The binder covers a surface of an acetyltransferase from Bacillus thermotolerans that consists mainly of β-strands, bordered by loops and short stretches of helix. The starting design is a minibinder of 81 residues that meets this surface with its second and third helices.

Target sequence: MNIEHENGRFFIEKDGELLAELTYAPAGSSEIEVDHTYVSDELRGQGVAGQLVDEAAEYAREQNKKIIPTCTYAKAKMERDEKYKDVLAQ

Starting binder sequence: MELSEEGKRRLDEIFAEPDAIARSGVNLAEARRMAHQRYANVMADLRRRVWEEGDLEALAEYKAISRYVNARFAELFPGVQ

Backbone model:
């Protein structure tokens, strides 16, 4: 599964159809807000939403930023899993 | 964060067909896919203005719309997440 990245979004497209997306926005000089996560029913149950969060986390680490997760999925995932401690905003 | 009048119209564009969704027999998965595509289309201009132009008004509007869209998706498509 190939996750593409543009400013403000990580996404998966297939045959012109948007199948999954995570979006983020600036939240001050050192933080980004991850505000929306969508995965099509076709891709559900394959860990795609978690993969999108992982991509956002690695991007934040590369940019020396923290993530404020405001969408339901990203918030639960990042708060539950210790691997995001270094990038999760307070 | 309060929505502008334009922001309210954009939200109506995303979700203007709750009756149509119920009447058309469109399954919820297709309705969710269509709503997300409309959301993505609406947010593309705001995202461009935020990241390419540093437009702080667009950023405030983006965040306000994003919050309402998330609440609306939870109402229309419960049990997805």

All structures and binding outcomes described here come from a computational model, not from experiment. Each candidate is compared with the parent sequence, the best design up to that point. Replaced residues always belong to the binder.

## Position 81

The first candidate has threonine in place of Gln81, the terminal loop residue, which grazes the target's Tyr73. The replacement is predicted to be neutral. Threonine makes the same glancing contact, so little seems to be at stake, and the parent sequence stands.

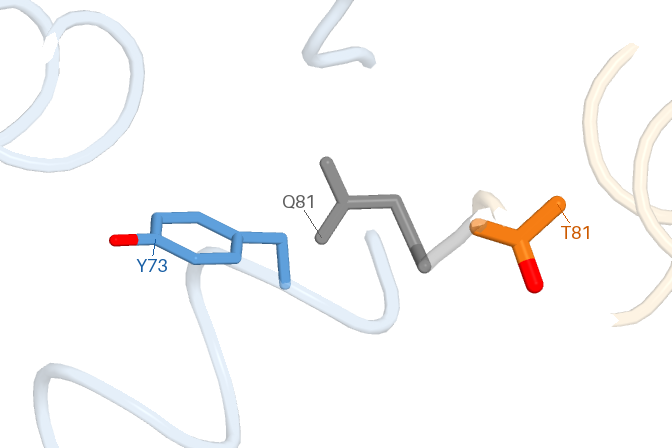
Threonine in place of Gln81 beside target Tyr73, with the old side chain in gray, the new one in orange and target residues in blue. Only one of the repeated predictions is pictured each time, with dashes for its possible hydrogen bonds; the text goes by what most predictions agree on, which may be fewer bonds.

## Position 40

Asparagine is tried in place of Ala40, a second-helix residue that just reaches target Leu18 and Glu21. Predicted binding is essentially unchanged. Asparagine rests against Leu18 and hydrogen-bonds to Glu21, but a surface hydrogen bond may only repay the cost of displacing water. Alanine stays.

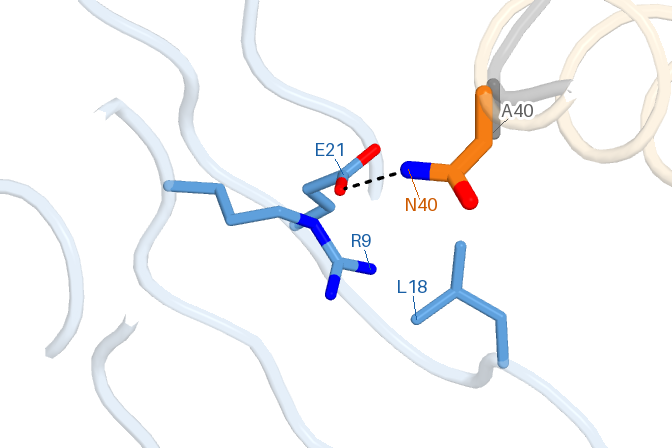
Asparagine in place of Ala40, with target Arg9, Leu18 and Glu21.

## Position 33

This candidate carries valine in place of Arg33, which forms a salt bridge from the second helix to target Glu17. The change is computed to be neutral and is not kept. The bridge disappears and binder His36 leaves target Leu18 and Glu21, while binder Gln37 gains a hydrogen bond to the Leu18 backbone, perhaps in compensation.

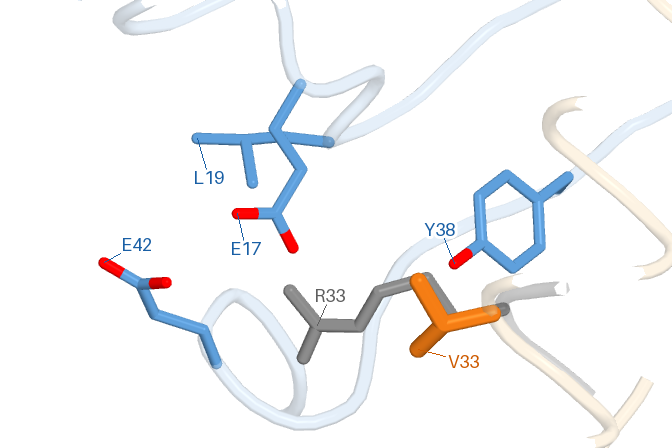
Valine in place of Arg33, with target Glu17 and Tyr38.

## Position 70

On the third helix, Asn70 hydrogen-bonds to the target's His36 and the backbone of its Asp35. Histidine in place of Asn70 is predicted to bind about as tightly as the parent sequence, which is retained. The ring lies against target Cys71 and Thr72 instead, apparently an even exchange.

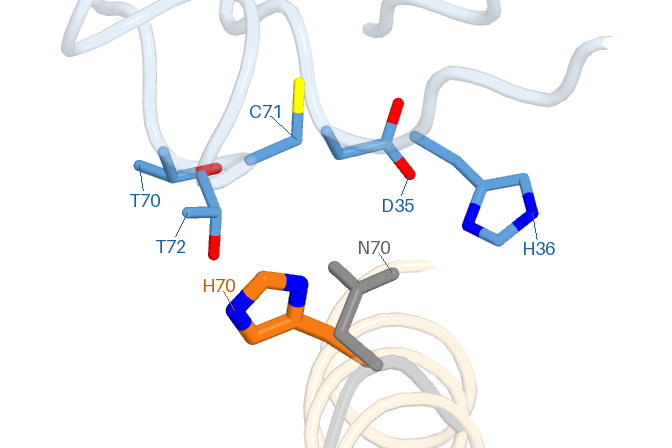
Histidine in place of Asn70, with target Asp35, His36, Cys71 and Thr72.

## Position 70 again

Serine in place of Asn70 alters the same link to target Asp35 and His36. This too is predicted to be neutral, and asparagine remains. Serine hardly reaches either residue, which suggests that the original hydrogen bonds contribute little.

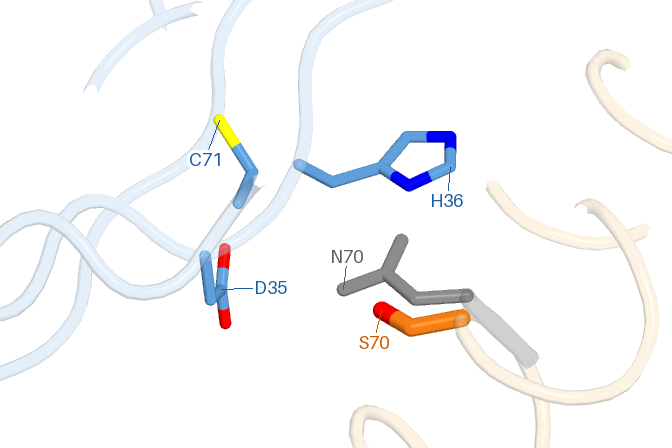
Serine in place of Asn70, with target Asp35 and His36.

## Position 62

Leucine is introduced in place of Tyr62, a third-helix residue that lies against target Ala25 and Asp35 and hydrogen-bonds to Thr23 and Asp35. The model finds no appreciable difference in binding, so tyrosine stays. Leucine only brushes Ala25, but new contacts elsewhere, including a hydrogen bond from binder Glu52 to target Asn7, may offset the loss.

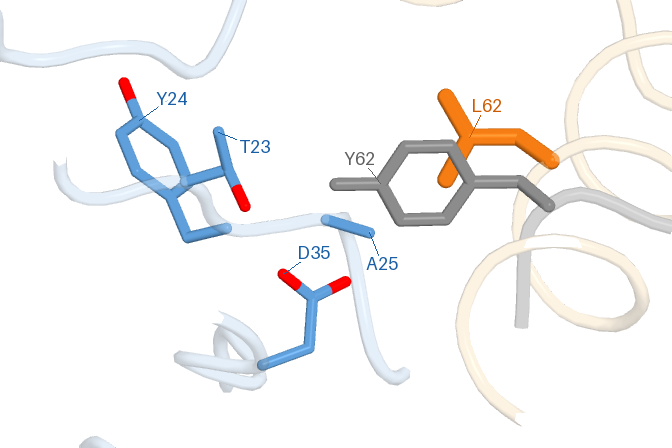
Leucine in place of Tyr62, with target Thr23, Ala25 and Asp35.

## Positions 32 and 79

Here tyrosine in place of Arg32 accompanies tryptophan in place of Gly79. From the second helix, Arg32 leans on target Tyr38, hydrogen-bonds to the Val39 backbone and pairs with Asp41; Gly79, in the terminal loop, has no stable partner. The combination is computed to be neutral and is set aside. Tyrosine keeps only the Tyr38 contact, and tryptophan scarcely meets target Arg44, so the added aromatic surface seems largely unused.

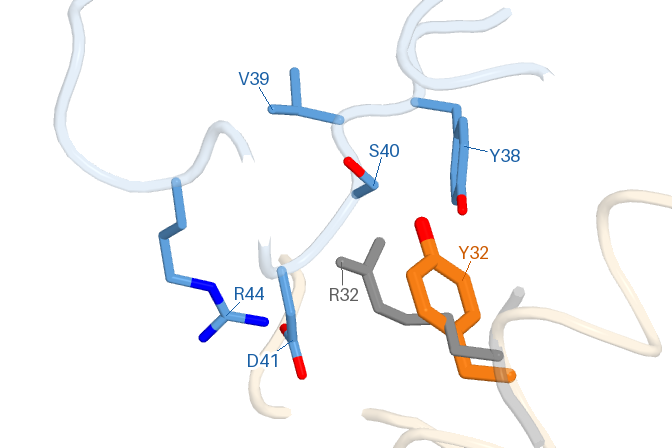
Tyrosine in place of Arg32, with target Tyr38, Val39 and Asp41.

## Positions 33 and 40

The next candidate has lysine in place of Arg33, the partner of target Glu17, and arginine in place of Ala40, near target Leu18 and Glu21. Predicted binding stays level, and neither is adopted. Lysine preserves the salt bridge. The new arginine pairs with target Glu13 but also approaches target Arg9, so attraction and repulsion may cancel.

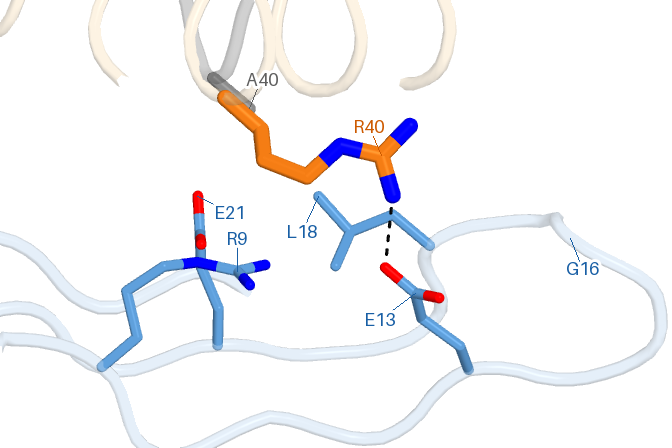
Arginine in place of Ala40, with target Arg9, Glu13 and Leu18.

## Position 32

Serine in place of Arg32 shortens the side chain that engages target Tyr38, Val39 and Asp41. The effect is predicted to be neutral, leaving the parent sequence as it is. Serine barely reaches Tyr38, but binder Arg33 takes over the salt bridge to Asp41, which may cushion the loss.

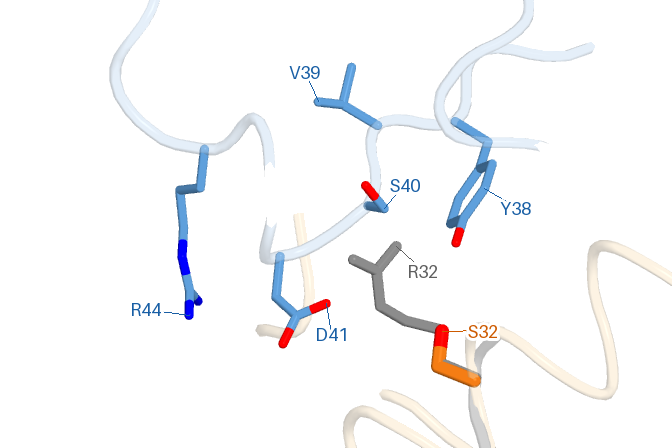
Serine in place of Arg32, with target Tyr38, Val39 and Asp41.

## Position 62 again

Tryptophan is tried in place of Tyr62, which contacts target Thr23, Ala25 and Asp35. This candidate is predicted to bind no more tightly and no more weakly, and is not kept. The indole covers target Tyr24 and Ala25 and still hydrogen-bonds to Asp35. Since leucine is also tolerated, side-chain size seems to matter little here.

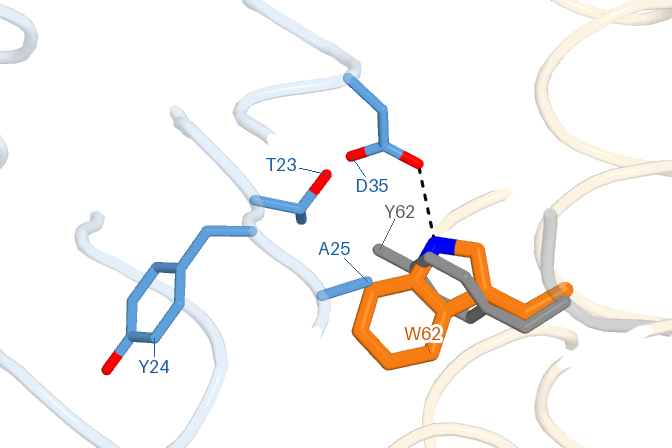
Tryptophan in place of Tyr62, with target Thr23, Tyr24, Ala25 and Asp35.

## Positions 36 and 66

This candidate combines asparagine in place of His36 with histidine in place of Ser66. The binder's His36, on the second helix, sits against target Leu18, Glu21 and Tyr38 and hydrogen-bonds to Glu21 and the target's own His36. Ser66, on the third, touches target Asp35. The pair is predicted to bind more tightly and becomes the parent sequence.

Asn36 keeps the contacts with target His36 and Tyr38, while His66 rests on Asp35 and hydrogen-bonds to its backbone, a bond that binder Asn70 gives up. Binder Gln37 and Glu52 gain hydrogen bonds to the target's Leu18 backbone and Asn7, respectively. A smaller residue on one helix and a longer one on the other may fit the strands better, but neither replacement can be credited alone.

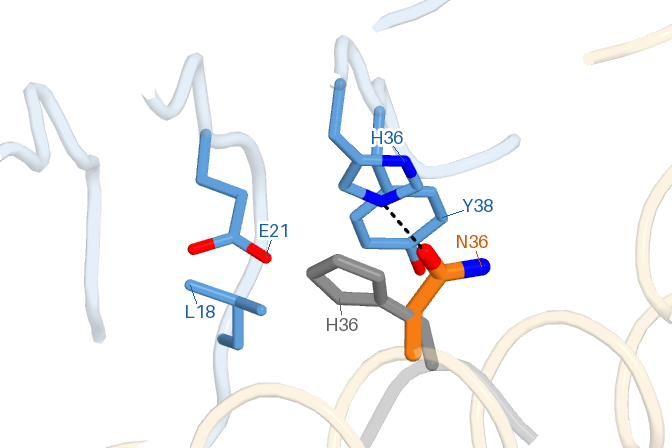
Asparagine in place of binder His36, with target Leu18, Glu21, His36 and Tyr38.

## Position 52

Glutamine is introduced in place of Glu52, a second-helix residue that now touches and hydrogen-bonds to target Asn7. The replacement is predicted to be neutral, and glutamate stays. The amide keeps the hydrogen bond, suggesting that this contact needs no charge.

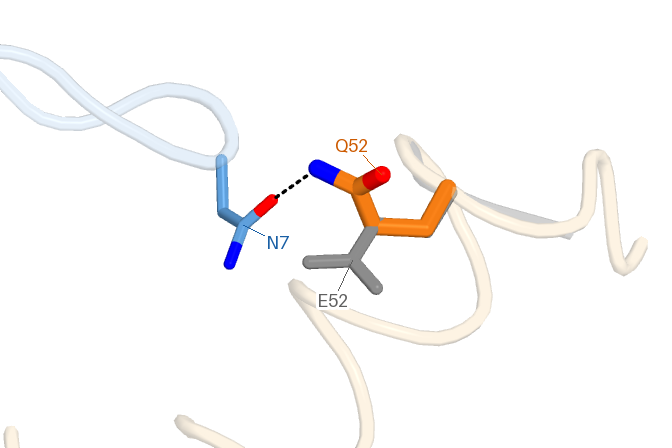
Glutamine in place of Glu52, with target Asn7.

## Position 47

Glutamine is tried in place of Arg47 on the second helix. The arginine contacts target Asn7, Arg9 and Thr23 and hydrogen-bonds to Thr23 and the backbones of Gly8 and Tyr24, with its positive charge close to that of Arg9. The replacement is computed to be favorable and is carried forward.

Gln47 still lies against Asn7 and Arg9 but makes none of those hydrogen bonds. Relief of charge repulsion plausibly outweighs their loss. Farther along the helix, binder Ala29 meets target Asp41 and binder Arg33 regains its salt bridge to target Glu17, which may also help.

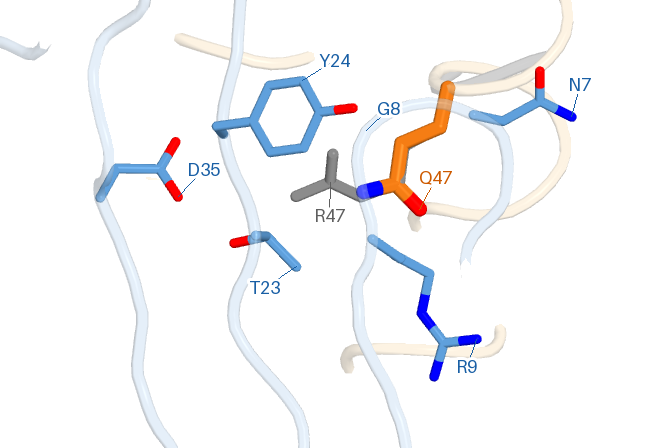
Glutamine in place of Arg47, with target Asn7, Gly8, Arg9, Thr23 and Tyr24.

## Positions 32 and 81

Valine in place of Arg32 is paired with histidine in place of Gln81. Arg32 still engages target Tyr38, Val39 and Asp41, and Gln81 now rests on target Tyr73. The candidate is predicted to bind more weakly and is dropped. Valine retains only the Tyr38 contact, and histidine merely grazes target Thr72. Losing contacts at both sites may be the cause, although other replacements at each are tolerated in the starting design, and the two effects cannot be separated.

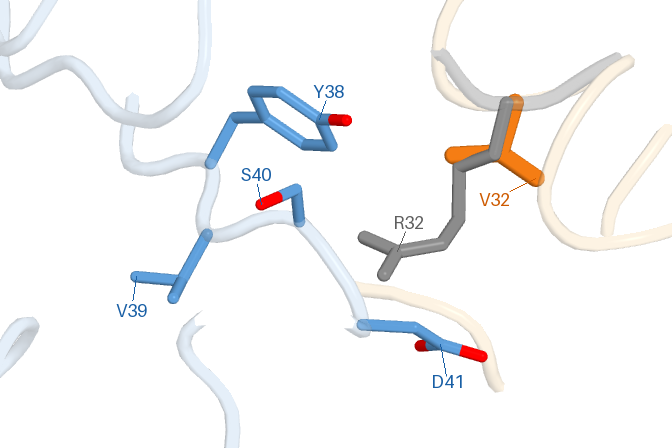
Valine in place of Arg32, with target Tyr38, Val39 and Asp41.

## Positions 36 and 40

This candidate has phenylalanine in place of both Asn36 and Ala40. Asn36 hydrogen-bonds to target His36 and touches Tyr38, while Ala40 skims target Arg9, Leu18 and Glu21. The pair is predicted to be strongly deleterious and is rejected. Phe40 settles on Leu18 and Tyr38, but Phe36 finds no stable partner. The binder shifts, and its Ala29 and Arg32 lose contacts around target Tyr38, Val39 and Asp41. Two bulky rings a helical turn apart probably cannot fit this largely polar patch in the original orientation.

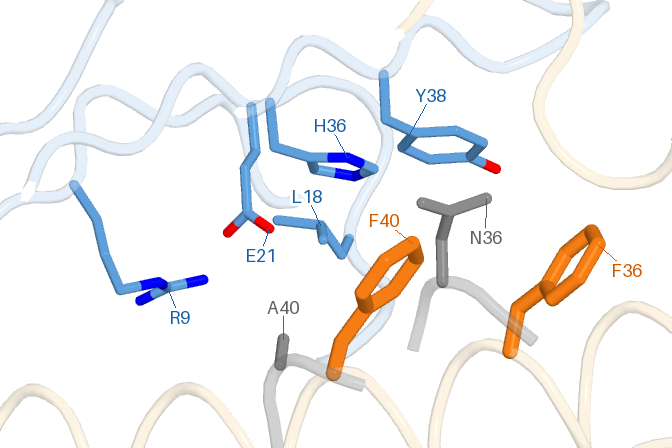
Phenylalanine in place of both Asn36 and Ala40, with target Leu18, Glu21, His36 and Tyr38.

## Positions 51 and 52

Phenylalanine in place of Trp51 is combined with glutamine in place of Glu52. From the second helix, Trp51 spreads over target Asn7, Gly8, Tyr24, Ala25 and Pro26, and Glu52 hydrogen-bonds to Asn7. The result is computed to be neutral, so the parent sequence stands. Phenylalanine loses only Ala25 and glutamine keeps the hydrogen bond, so a smaller ring appears sufficient.

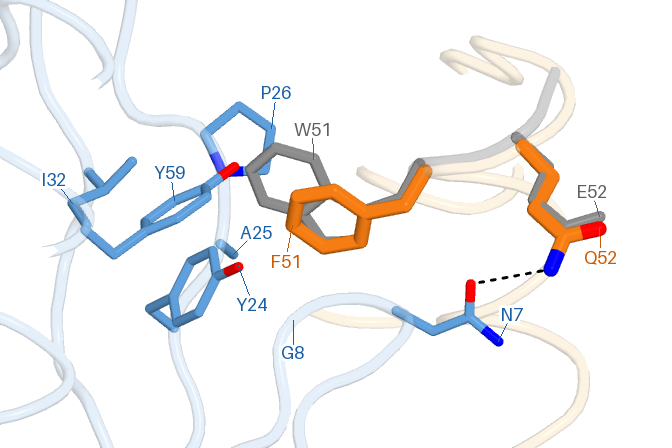
Phenylalanine in place of Trp51 and glutamine in place of Glu52, with target Asn7, Gly8, Tyr24, Ala25 and Pro26.

## Positions 32 and 70

Glutamate in place of Arg32 comes with phenylalanine in place of Asn70. Arg32 contacts target Tyr38, Val39 and Asp41, whereas Asn70 no longer has a steady partner. Together they are predicted to be neutral, and neither is kept. Glu32 touches only Tyr38, and Phe70 takes over from binder Phe73 against target His36. The contacts do not explain why the charge reversal is tolerated.

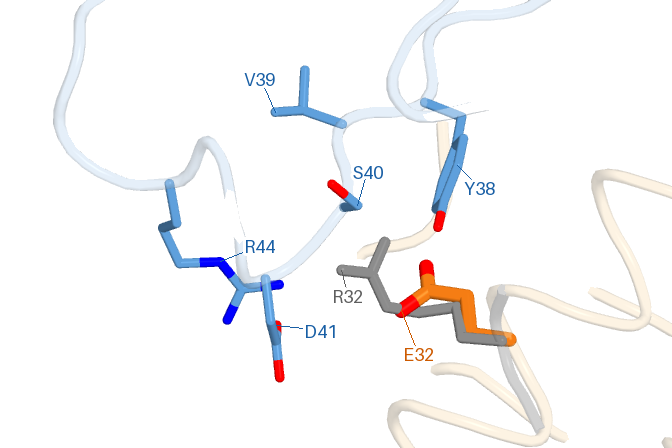
Glutamate in place of Arg32, with target Tyr38, Val39 and Asp41.

## The resulting design

The best design has asparagine in place of His36, glutamine in place of Arg47 and histidine in place of Ser66. It is predicted to bind much more tightly than the starting design, with a confidently modelled interface.

Final binder sequence: MELSEEGKRRLDEIFAEPDAIARSGVNLAEARRMANQRYANVMADLQRRVWEEGDLEALAEYKAIHRYVNARFAELFPGVQ

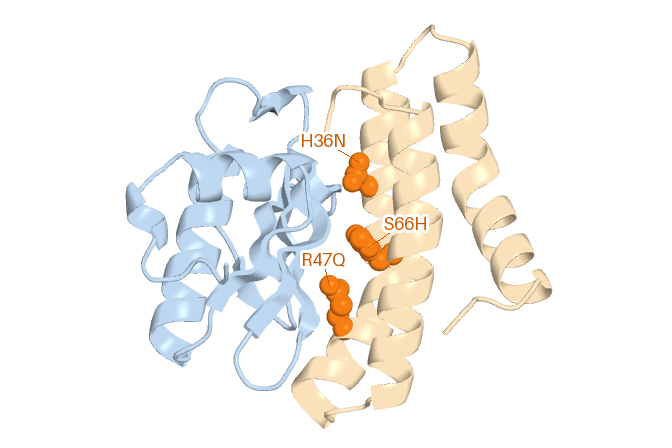
The final complex, with the target in pale blue, the binder in pale orange and side chains that differ from the start as orange spheres.

## What the target asks of a binder

The predictions favor polar side chains against the target's central strands: a compact asparagine at binder position 36, facing target His36 and Tyr38, together with histidine at 66, reaching the Asp35 backbone. Beside target Arg9, they favor uncharged glutamine over arginine at position 47, even at the cost of hydrogen bonds. At position 51, either tryptophan or phenylalanine covers the patch formed by target Asn7, Gly8, Tyr24 and Pro26, and either glutamate or glutamine at 52 hydrogen-bonds to Asn7.

Binder positions 33, 62 and 70 accept varied side chains, with no predicted gain. Arginine at 32, linking target Tyr38, Val39 and Asp41, is often replaceable but remains the cautious choice. The combinations to avoid are valine at 32 with histidine at 81 and, above all, bulky aromatic rings at both 36 and 40.